Edits to a minibinder against a Cellulomonas polyketide cyclase

Target, the polyketide cyclase from Cellulomonas: MPSHDHHADTPTEVALSPEQTALVDRIVRDHAAAAPPGWLRIVSREECSVSAEADGTGTVQVVVVQTPAGLEQQTFRPSRTLFFENDDLLRELAAESPTQTVVLHLVIDRDGTHEARFTVDVPRVLVGVRDETSSKPVHEYLERNRAELTALLG

Starting binder: ELEELARQPVGTLSLFLISARQYLEVLQREEGRPEQTPEQRRLHEELKAAAAALLKAPGDEDARRRFAFLQYQFQQVDPELFARFGGITIRPKA

The predicted pose of the binder on its target:
């Protein structure tokens, strides 16, 4: 039997209500509207943990942009318009999570399509983890996906 | 240290202590960068002091509220560093 810790299994996805799904769609459109000229893809990891004393959030967000010099990765800065709604959504889902933590994995393409997955997890960015299980895949997104992104440009 | 606190049973985990340690470390690393505005520099010093105060008195509600308030201001005054740092905020329960 291979040995593994509690985090080696596929993370459990959290199902959303119709109202929560509609809010995610609004957030996606708001992010796309805030994206810089020439953007191709927004990539985000948002982490929320709740506890009796406090709630915590951690966010890593990047955007891949086409420039005259080629593909470039920048820090993504979302509009503040839906900040509280986004925060409330994550805190609501975290409160119902068996670990009191939820992670949103979000990818938004310039054509308007997106993938949003909410998973049950443990706090990682919030506790200083900066590796393959947390922020590193987002911070290194272009480096890891350059071939795919280049192919999308034709 | 904060890493040992994070390994304790879930009921003793303190997001405030973990966040305070991280903010202090990040802001100490950023000391003296020439591109900082005077407003950013003042806020960084206030936030370092609040984080240090919270680490010395983790149960102090006033210290918790001040730290949380300064994190909110940090998002607005230095959004680039906030984003690189991992966008970490802690909010006390009402």
């Amino acid at each position: 039997m291979p040995s593994h810790d509690h985090h080696a299994d596929t993370p459990t996805e959290v199902a959303l209500s119709p109202e929560q799904t509609a809010l995610v769609d609004r957030i996606v459109r708001d992010h796309a509207a805030a994206a810089p000229p020439g953007w191709l893809r927004i990539v985000s990891r948002e982490e929320c943990s709740v506890s009796a004393e406090a709630d915590g959030t951690g966010t890593v967000q990047v955007v891949v942009v086409q420039t005259p010099a080629g593909l470039e990765q920048q820090t993504f800065r979302p509009s503040r318009t839906l900040f509280f709604e986004n925060d409330d959504l994550l805190r609501e889902l975290a409160a119902e999570s068996p670990t009191q933590t939820v992670v949103l994995h979000l990818v938004i393409d310039r054509d308007g399509t997106h993938e949003a997955r909410f998973t049950v997890d443990v706090p990682r960015v919030l506790v200083g983890v900066r590796d393959e299980t947390s922020s590193k895949p987002v911070h290194e997104y272009l480096e890891r996906n350059r071939a795919e992104l280049t192919a999308l440009l034709g | 240290e904060l890493e040992e606190l994070a390994r304790q049973p879930v009921g003793t985990l303190s997001l405030f202590l973990i966040s305070a340690r991280q903010y202090l470390e990040v802001l100490q690393r950023e000391e003296g960068r020439p591109e900082q505005t005077p407003e950013q520099r003042r806020l960084h010093e206030e936030l370092k002091a609040a984080a240090a105060a919270l680490l010395k008195a983790p149960g102090d509600e006033d210290a918790r509220r001040r730290f949380a308030f300064l994190q909110y201001q940090f998002q607005q005054v230095d959004p680039e560093l906030f984003a690189r740092f991992g966008g970490i905020t802690i909010r006390p329960k009402a």

All structures and outcomes here come from computational prediction, and none has been measured in an experiment.

1. With binder edits Q76→D and A83→E, predicted affinity rises over the starting design. Q76, in the binder's fourth helix, has no lasting contact, whereas D76 forms a salt bridge with target R80. In the fifth helix, A83 only grazes target T59 and T75, while the longer E83 lies against target V60, Q61 and T75 and hydrogen-bonds to the Q61 backbone and, through its own backbone, to target H139. Either edit could account for the gain. Both carry forward, and this variant becomes the reference.

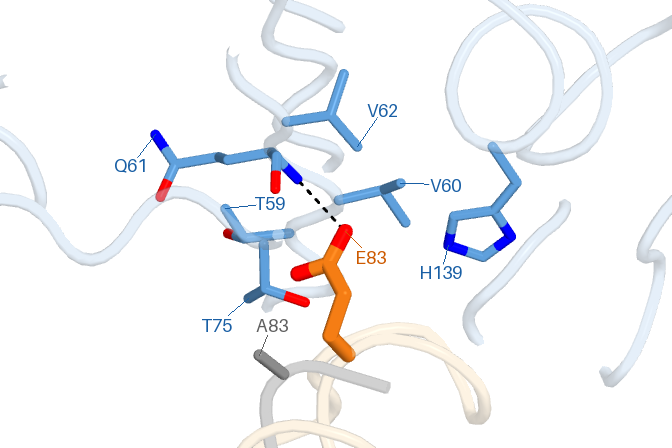
A83→E near target T59, V60, Q61, T75 and H139, with the old side chain in gray, the new one in orange and target residues in blue. Throughout, dashed lines are the polar contacts of just the one model drawn; the description keeps to bonds found in a majority of the models.

2. L15→G and I18→L, both in the binder's second helix, make predicted affinity fall sharply. L15 rests against target D55 and I18 against target V127. In the variant the binder sits differently, with G15 just brushing target L126 and L18 holding no contact. Removing one hydrophobic side chain and reshaping another probably spoils the fit of this helix. The reference stands.

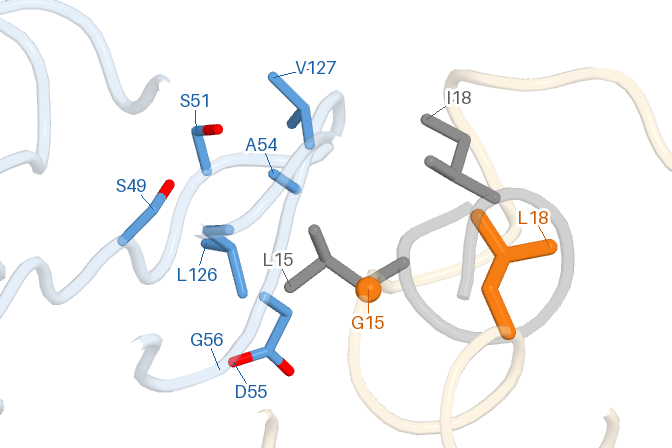
L15→G and I18→L, with target A54, D55, L126 and V127.

3. Predicted affinity drops steeply with I88→L and R91→L, in the binder's strand. In the reference, I88 nestles against target V125 and L126, while binder R91 pairs its backbone with target D55 and forms a salt bridge with target D87, despite the like charge of the target's own R91 nearby. The variant cannot be placed reliably. Leucine lacks both the charge and isoleucine's strand-favoring β-branch, and either loss may matter.

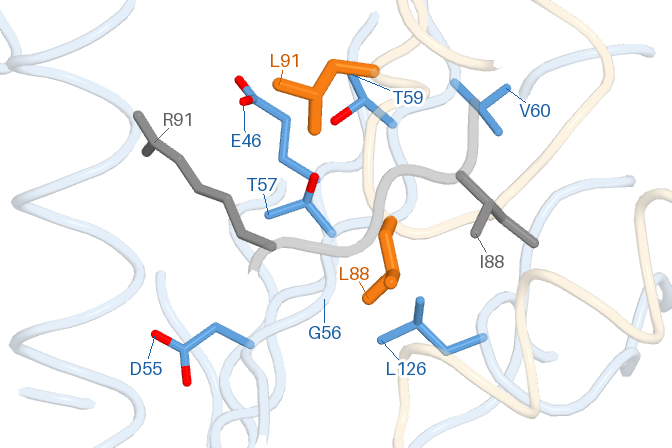
I88→L and R91→L overlaid on the reference pose, near target D55, T57, T59 and L126.

4. The variant with Q75→E and E83→L shows a decrease in predicted affinity. Binder position 75, previously without a stable contact, gains a salt bridge to target R80. L83 touches target T75 and R77 but gives up the hydrogen bonds that E83 makes to target Q61 and H139. Those losses seem to outweigh the new charge pair, suggesting that position 83 needs more than bulk.

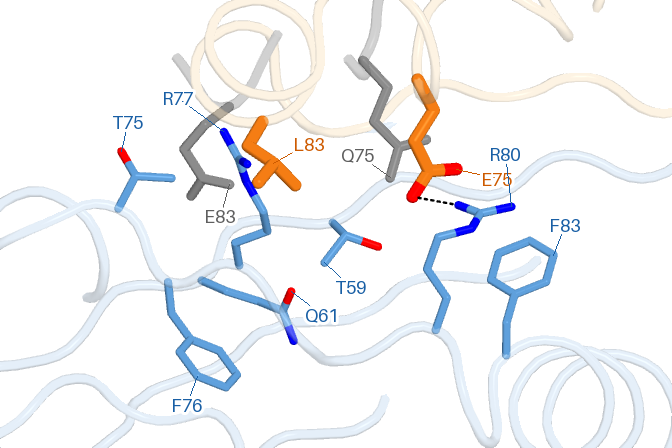
Q75→E and E83→L, with target Q61, T75, R77 and R80.

5. F85→G with K93→L brings a large fall in predicted affinity. Binder F85, in the fifth helix, has a backbone hydrogen bond to target R130 that G85 does not keep. K93, just past the binder's strand, hydrogen-bonds to the backbone of target S51 and E53 and forms a salt bridge with target D55. L93 lies instead against target G56 and R91, in a different pose. Losing a positive charge beside an acidic loop is one plausible cause.

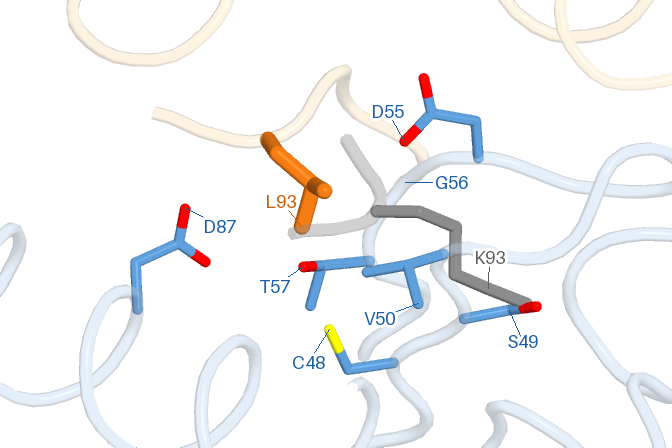
K93→L with the reference overlaid on the new pose, near target S49, V50, D55 and G56.

6. After Q22→I and G87→L, predicted affinity decreases greatly. From the binder's second helix, Q22 hydrogen-bonds to target R130 and to the backbone of target L126 and G128, which an isoleucine side chain cannot do. G87, in the loop before the binder's strand, pairs backbones with target T59. With L87, both that bond and the one from binder G86 disappear, perhaps because the turn needs glycine's flexibility.

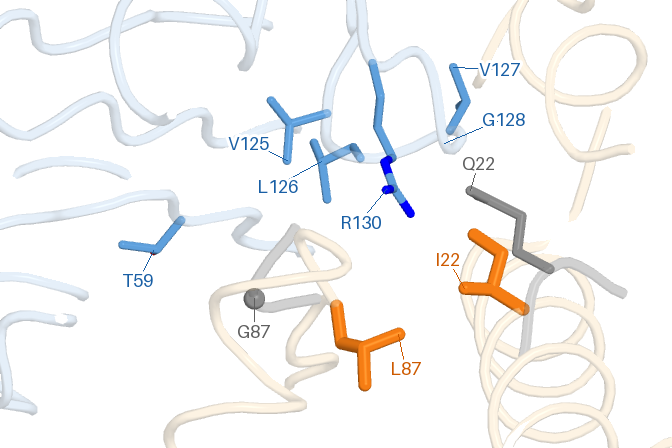
Q22→I and G87→L, with target T59, L126, G128 and R130.

7. Y72→H together with P92→V sends predicted affinity far down. In the binder's fourth helix, Y72 leans on target R80 and hydrogen-bonds to it, while P92, in the strand, only skims target E53 and A54. No dependable pose emerges for the variant. Histidine may be too short to replace tyrosine, or proline's rigidity may matter more than its contacts suggest.

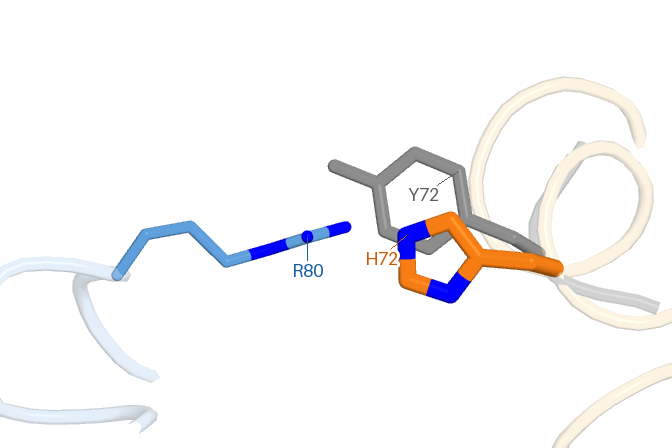
Y72→H overlaid on the reference pose, beside target R80.

8. Predicted affinity falls a long way with L15→S and I88→Q. Both edits put polar side chains in place of hydrophobic ones, L15 against target D55 and I88 against target V125 and L126. The variant's placement is too uncertain to read contacts from. Glutamine is presumably a poor partner for that greasy target patch, though the serine may contribute too.

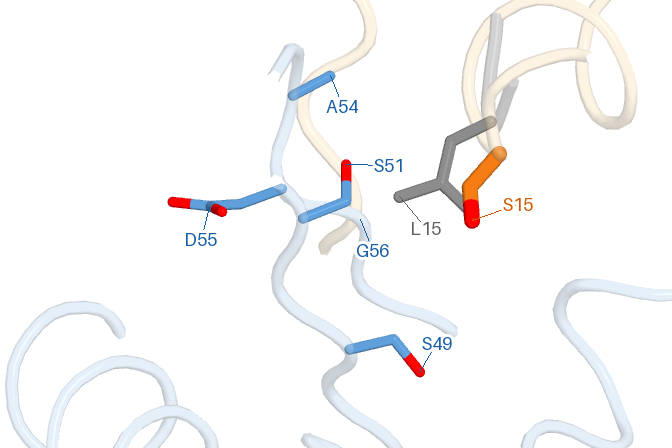
L15→S overlaid on the reference pose, near target S49, S51, A54 and D55.

9. For E80→Y and P92→A, the result is a steep decrease in predicted affinity. Binder E80, in the fifth helix, hardly reaches target T75, and P92 is just as marginal at target E53 and A54. The variant has no reliable pose, which such faint contacts do not explain. An effect on the binder's own conformation is possible.

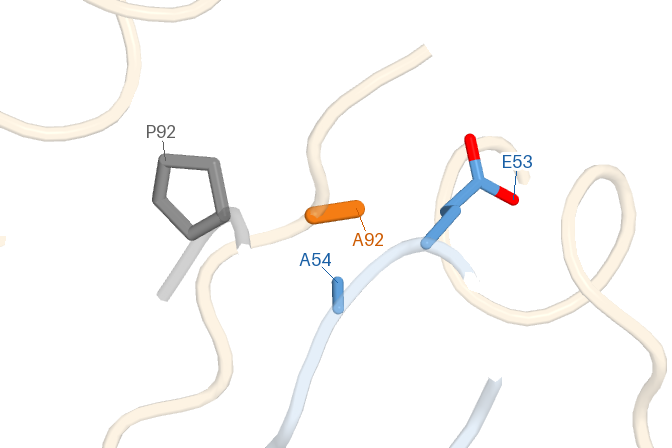
P92→A overlaid on the reference pose, beside target E53 and A54.

10. With V10→F and R84→H, predicted affinity falls. V10, in the loop after the binder's first helix, touches target P123, but F10 finds no lasting partner. In the fifth helix, R84 grazes target R130 and H139, and H84 only the latter. Binder Q22, I88 and K93 also lose contacts, so the larger ring at position 10 may be unsettling the fit, although neither edit is isolated.

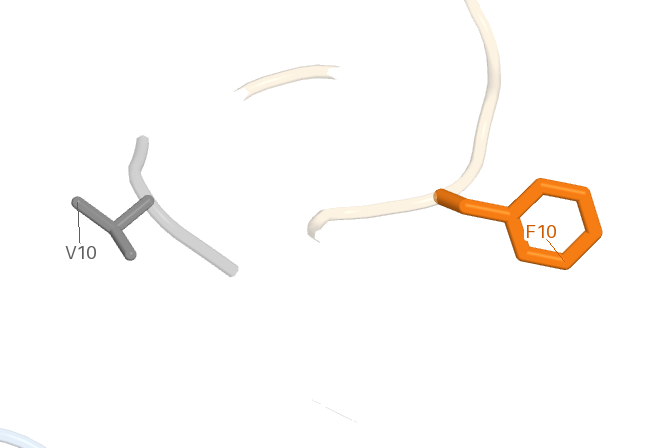
V10→F with the reference overlaid on the new pose, and no target residue close enough to draw.

11. Combining F85→P with P92→S lowers predicted affinity drastically. The reference has a backbone hydrogen bond from F85 to target R130, and light contact between P92 and target E53 and A54. The variant settles into no trustworthy pose. A new proline could distort the binder's fifth helix, while removing the existing one could loosen the end of its strand.

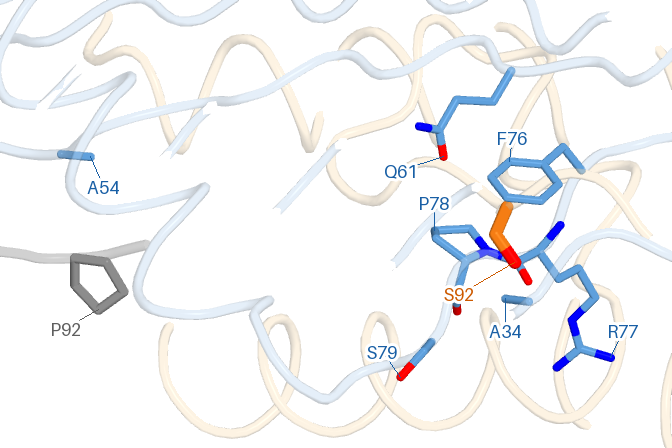
P92→S overlaid on the reference pose, with target residues including A54, F76, R77 and P78.

12. D76→N and P92→E produce a large decrease in predicted affinity. Uncharged N76 loses the salt bridge to target R80 and rests on target R77, while E92 makes a backbone hydrogen bond to target R91. The pose shifts, and binder F16 and I18 leave target A54 and V127. The lost charge pair may contribute, as may the replacement of P92, a feature shared with variants 7, 9 and 11.

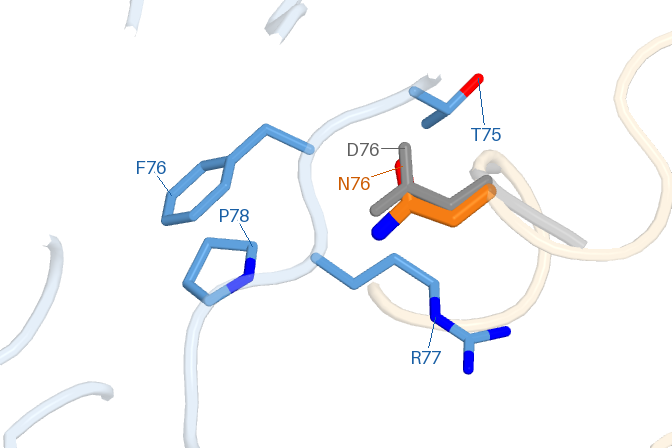
D76→N with the reference overlaid on the new pose, near target T75, F76, R77 and P78.

13. Near the binder's two ends, L2→N and A94→D make predicted affinity increase. L2, in the first helix, has no persistent contact, whereas N2 sits against target V127. Position 94 stays clear of the target as either residue, though neighboring K93 gains contact with target A52. These small changes explain the gain only loosely, and neither edit can take sole credit. Both carry forward into the new reference.

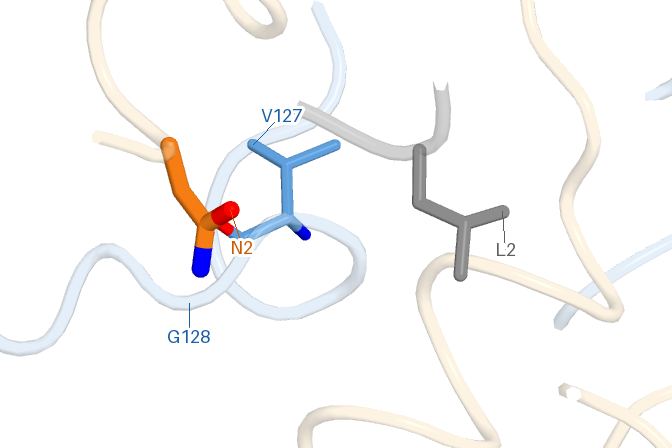
L2→N with the previous reference overlaid on the new pose, beside target V127 and G128.

14. Predicted affinity falls sharply with I18→M and F85→Y. M18 keeps isoleucine's contact with target V127, and Y85 keeps the backbone hydrogen bond to target R130. The losses appear elsewhere: binder Q22 no longer bonds to target R130, binder R64 loses its salt bridge to target E53, and binder V10 leaves target Q100. The exact shapes at 18 and 85 may help position other parts of the binder.

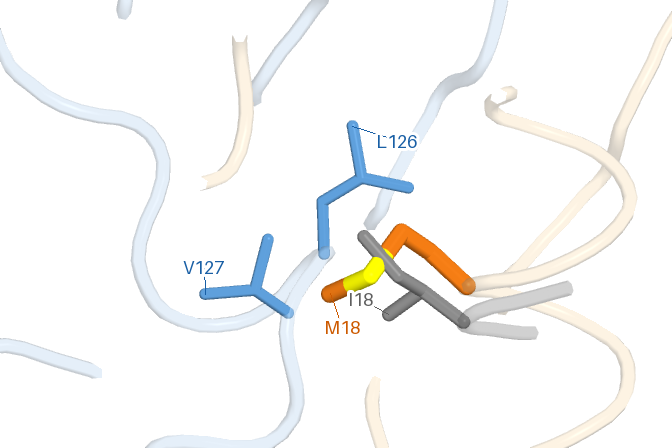
I18→M beside target L126 and V127.

15. V10→L paired with F85→Q gives a decrease in predicted affinity. In the current reference, V10 fits among target S49, S51, Q100 and P123, and L10 holds none of these contacts. Q85 retains the backbone bond to target R130, but binder Q22 loses its own bond to that arginine. As in variant 14, the backbone bond alone appears insufficient, hinting at a role for the phenylalanine side chain.

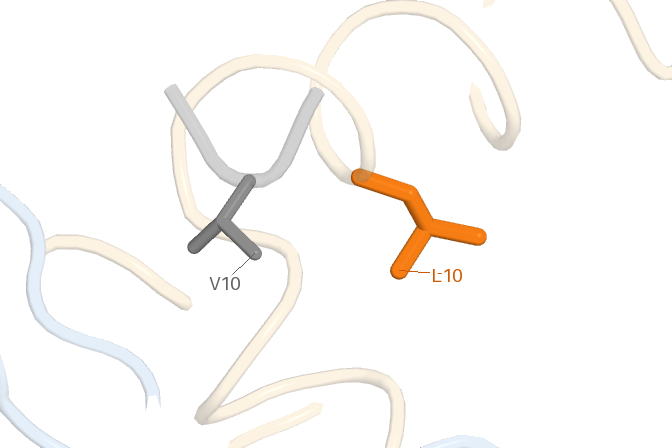
V10→L with the reference overlaid on the new pose, and no target residue within drawing range.

16. With V10→L and T12→A, predicted affinity is essentially unchanged. L10 keeps only target P123 from valine's contacts. In the same binder loop, A12 touches target E53 and A54 and makes a backbone hydrogen bond to target S51, where T12 has no regular partner. Binder S14 loses its hydrogen bond to target E53. Either leucine is tolerated, which would implicate F85→Q in variant 15, or alanine compensates for it. Neither edit is kept.

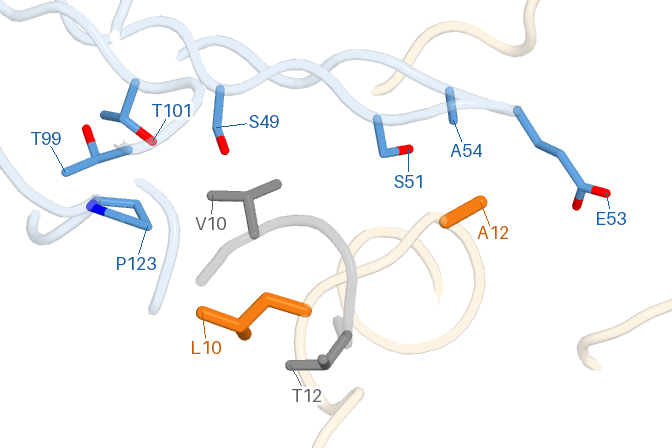
V10→L and T12→A, with target S49, S51, E53, A54 and P123.

17. R7→K and I18→L lead to a steep fall in predicted affinity. Position 7, in the binder's first helix, makes no stable contact as either residue. L18 only brushes target V127, where I18 fits snugly, and binder Q22 and V10 lose contacts with target R130, Q100 and P123. Taken with variants 2 and 14, this suggests that isoleucine's shape matters beyond its hydrophobicity.

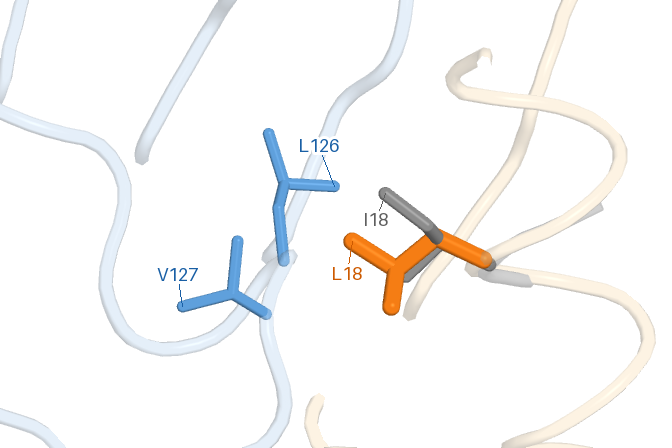
I18→L beside target L126 and V127.

18. Predicted affinity decreases markedly with G11→T and E31→K, both in binder loops. G11 just reaches target Q100, while T11 has no lasting contact, nor does position 31 with either charge. Binder V10 also leaves target Q100, and binder E83 loses its bond to the target Q61 backbone. Threonine may restrict a loop shape that glycine allows, but the contacts do not account well for so large a fall.

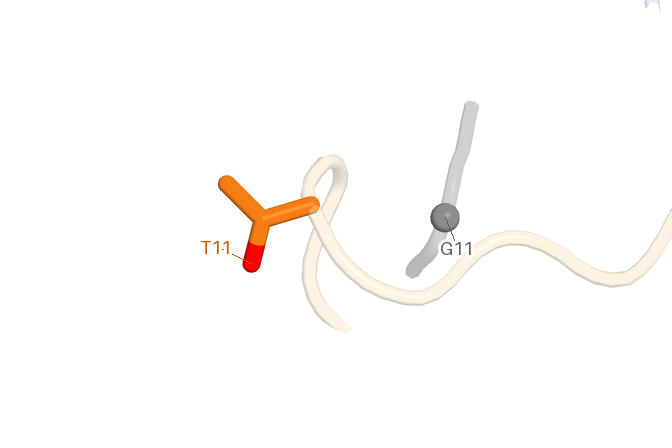
G11→T with the reference overlaid on the new pose, and no target residue near enough to show.

The best design overall is variant 13, which carries L2→N, Q76→D, A83→E and A94→D. Its predicted affinity is far higher than that of the starting design, and its interface is modelled with confidence.

Final binder: ENEELARQPVGTLSLFLISARQYLEVLQREEGRPEQTPEQRRLHEELKAAAAALLKAPGDEDARRRFAFLQYQFQDVDPELFERFGGITIRPKD

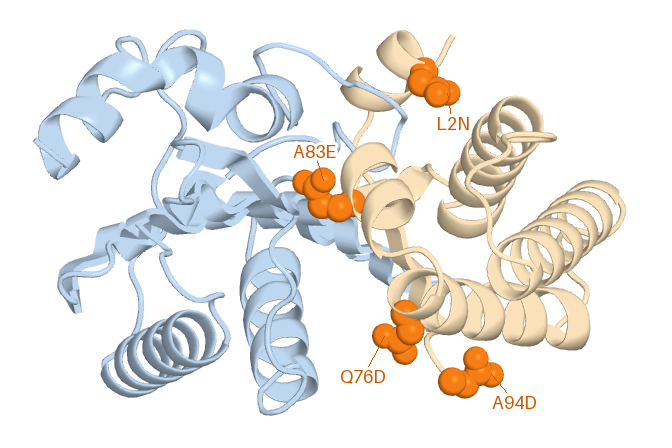
The final complex, with the target in pale blue, the binder in pale orange and side chains that differ from the start as orange spheres.

Because the edits come in pairs, preferences at single positions are inferences. The predictions favor a binder that pairs its backbone with the target strand from D55 to T59, here through binder G86, G87, T89 and R91. That segment fares best with glycine at 87, β-branched I88 against target V125 and L126, and proline at 92. Beside it, the target's acidic residues suit positive partners: binder R64 for target E53, binder K93 for target D55 and binder R91 for target D87.

At the target loop from L126 to R130, the predictions favor isoleucine at binder position 18 against V127, glutamine at 22 for hydrogen bonding, and phenylalanine at 85. Binder L15 supplies hydrophobic contact at target D55, and compact V10 fits beside target P123. Acidic side chains are favored at binder position 76, opposite target R80, and at 83, near target Q61 and H139.

The predictions argue against stripping these charges or hydrogen-bonding groups, making L15 or I88 small or polar, and replacing G11, G87 or P92. Even conservative swaps at binder positions 18 and 85 accompany large falls in predicted affinity, so a residue should not be assumed free to change just because its replacement is similar or its contacts are light.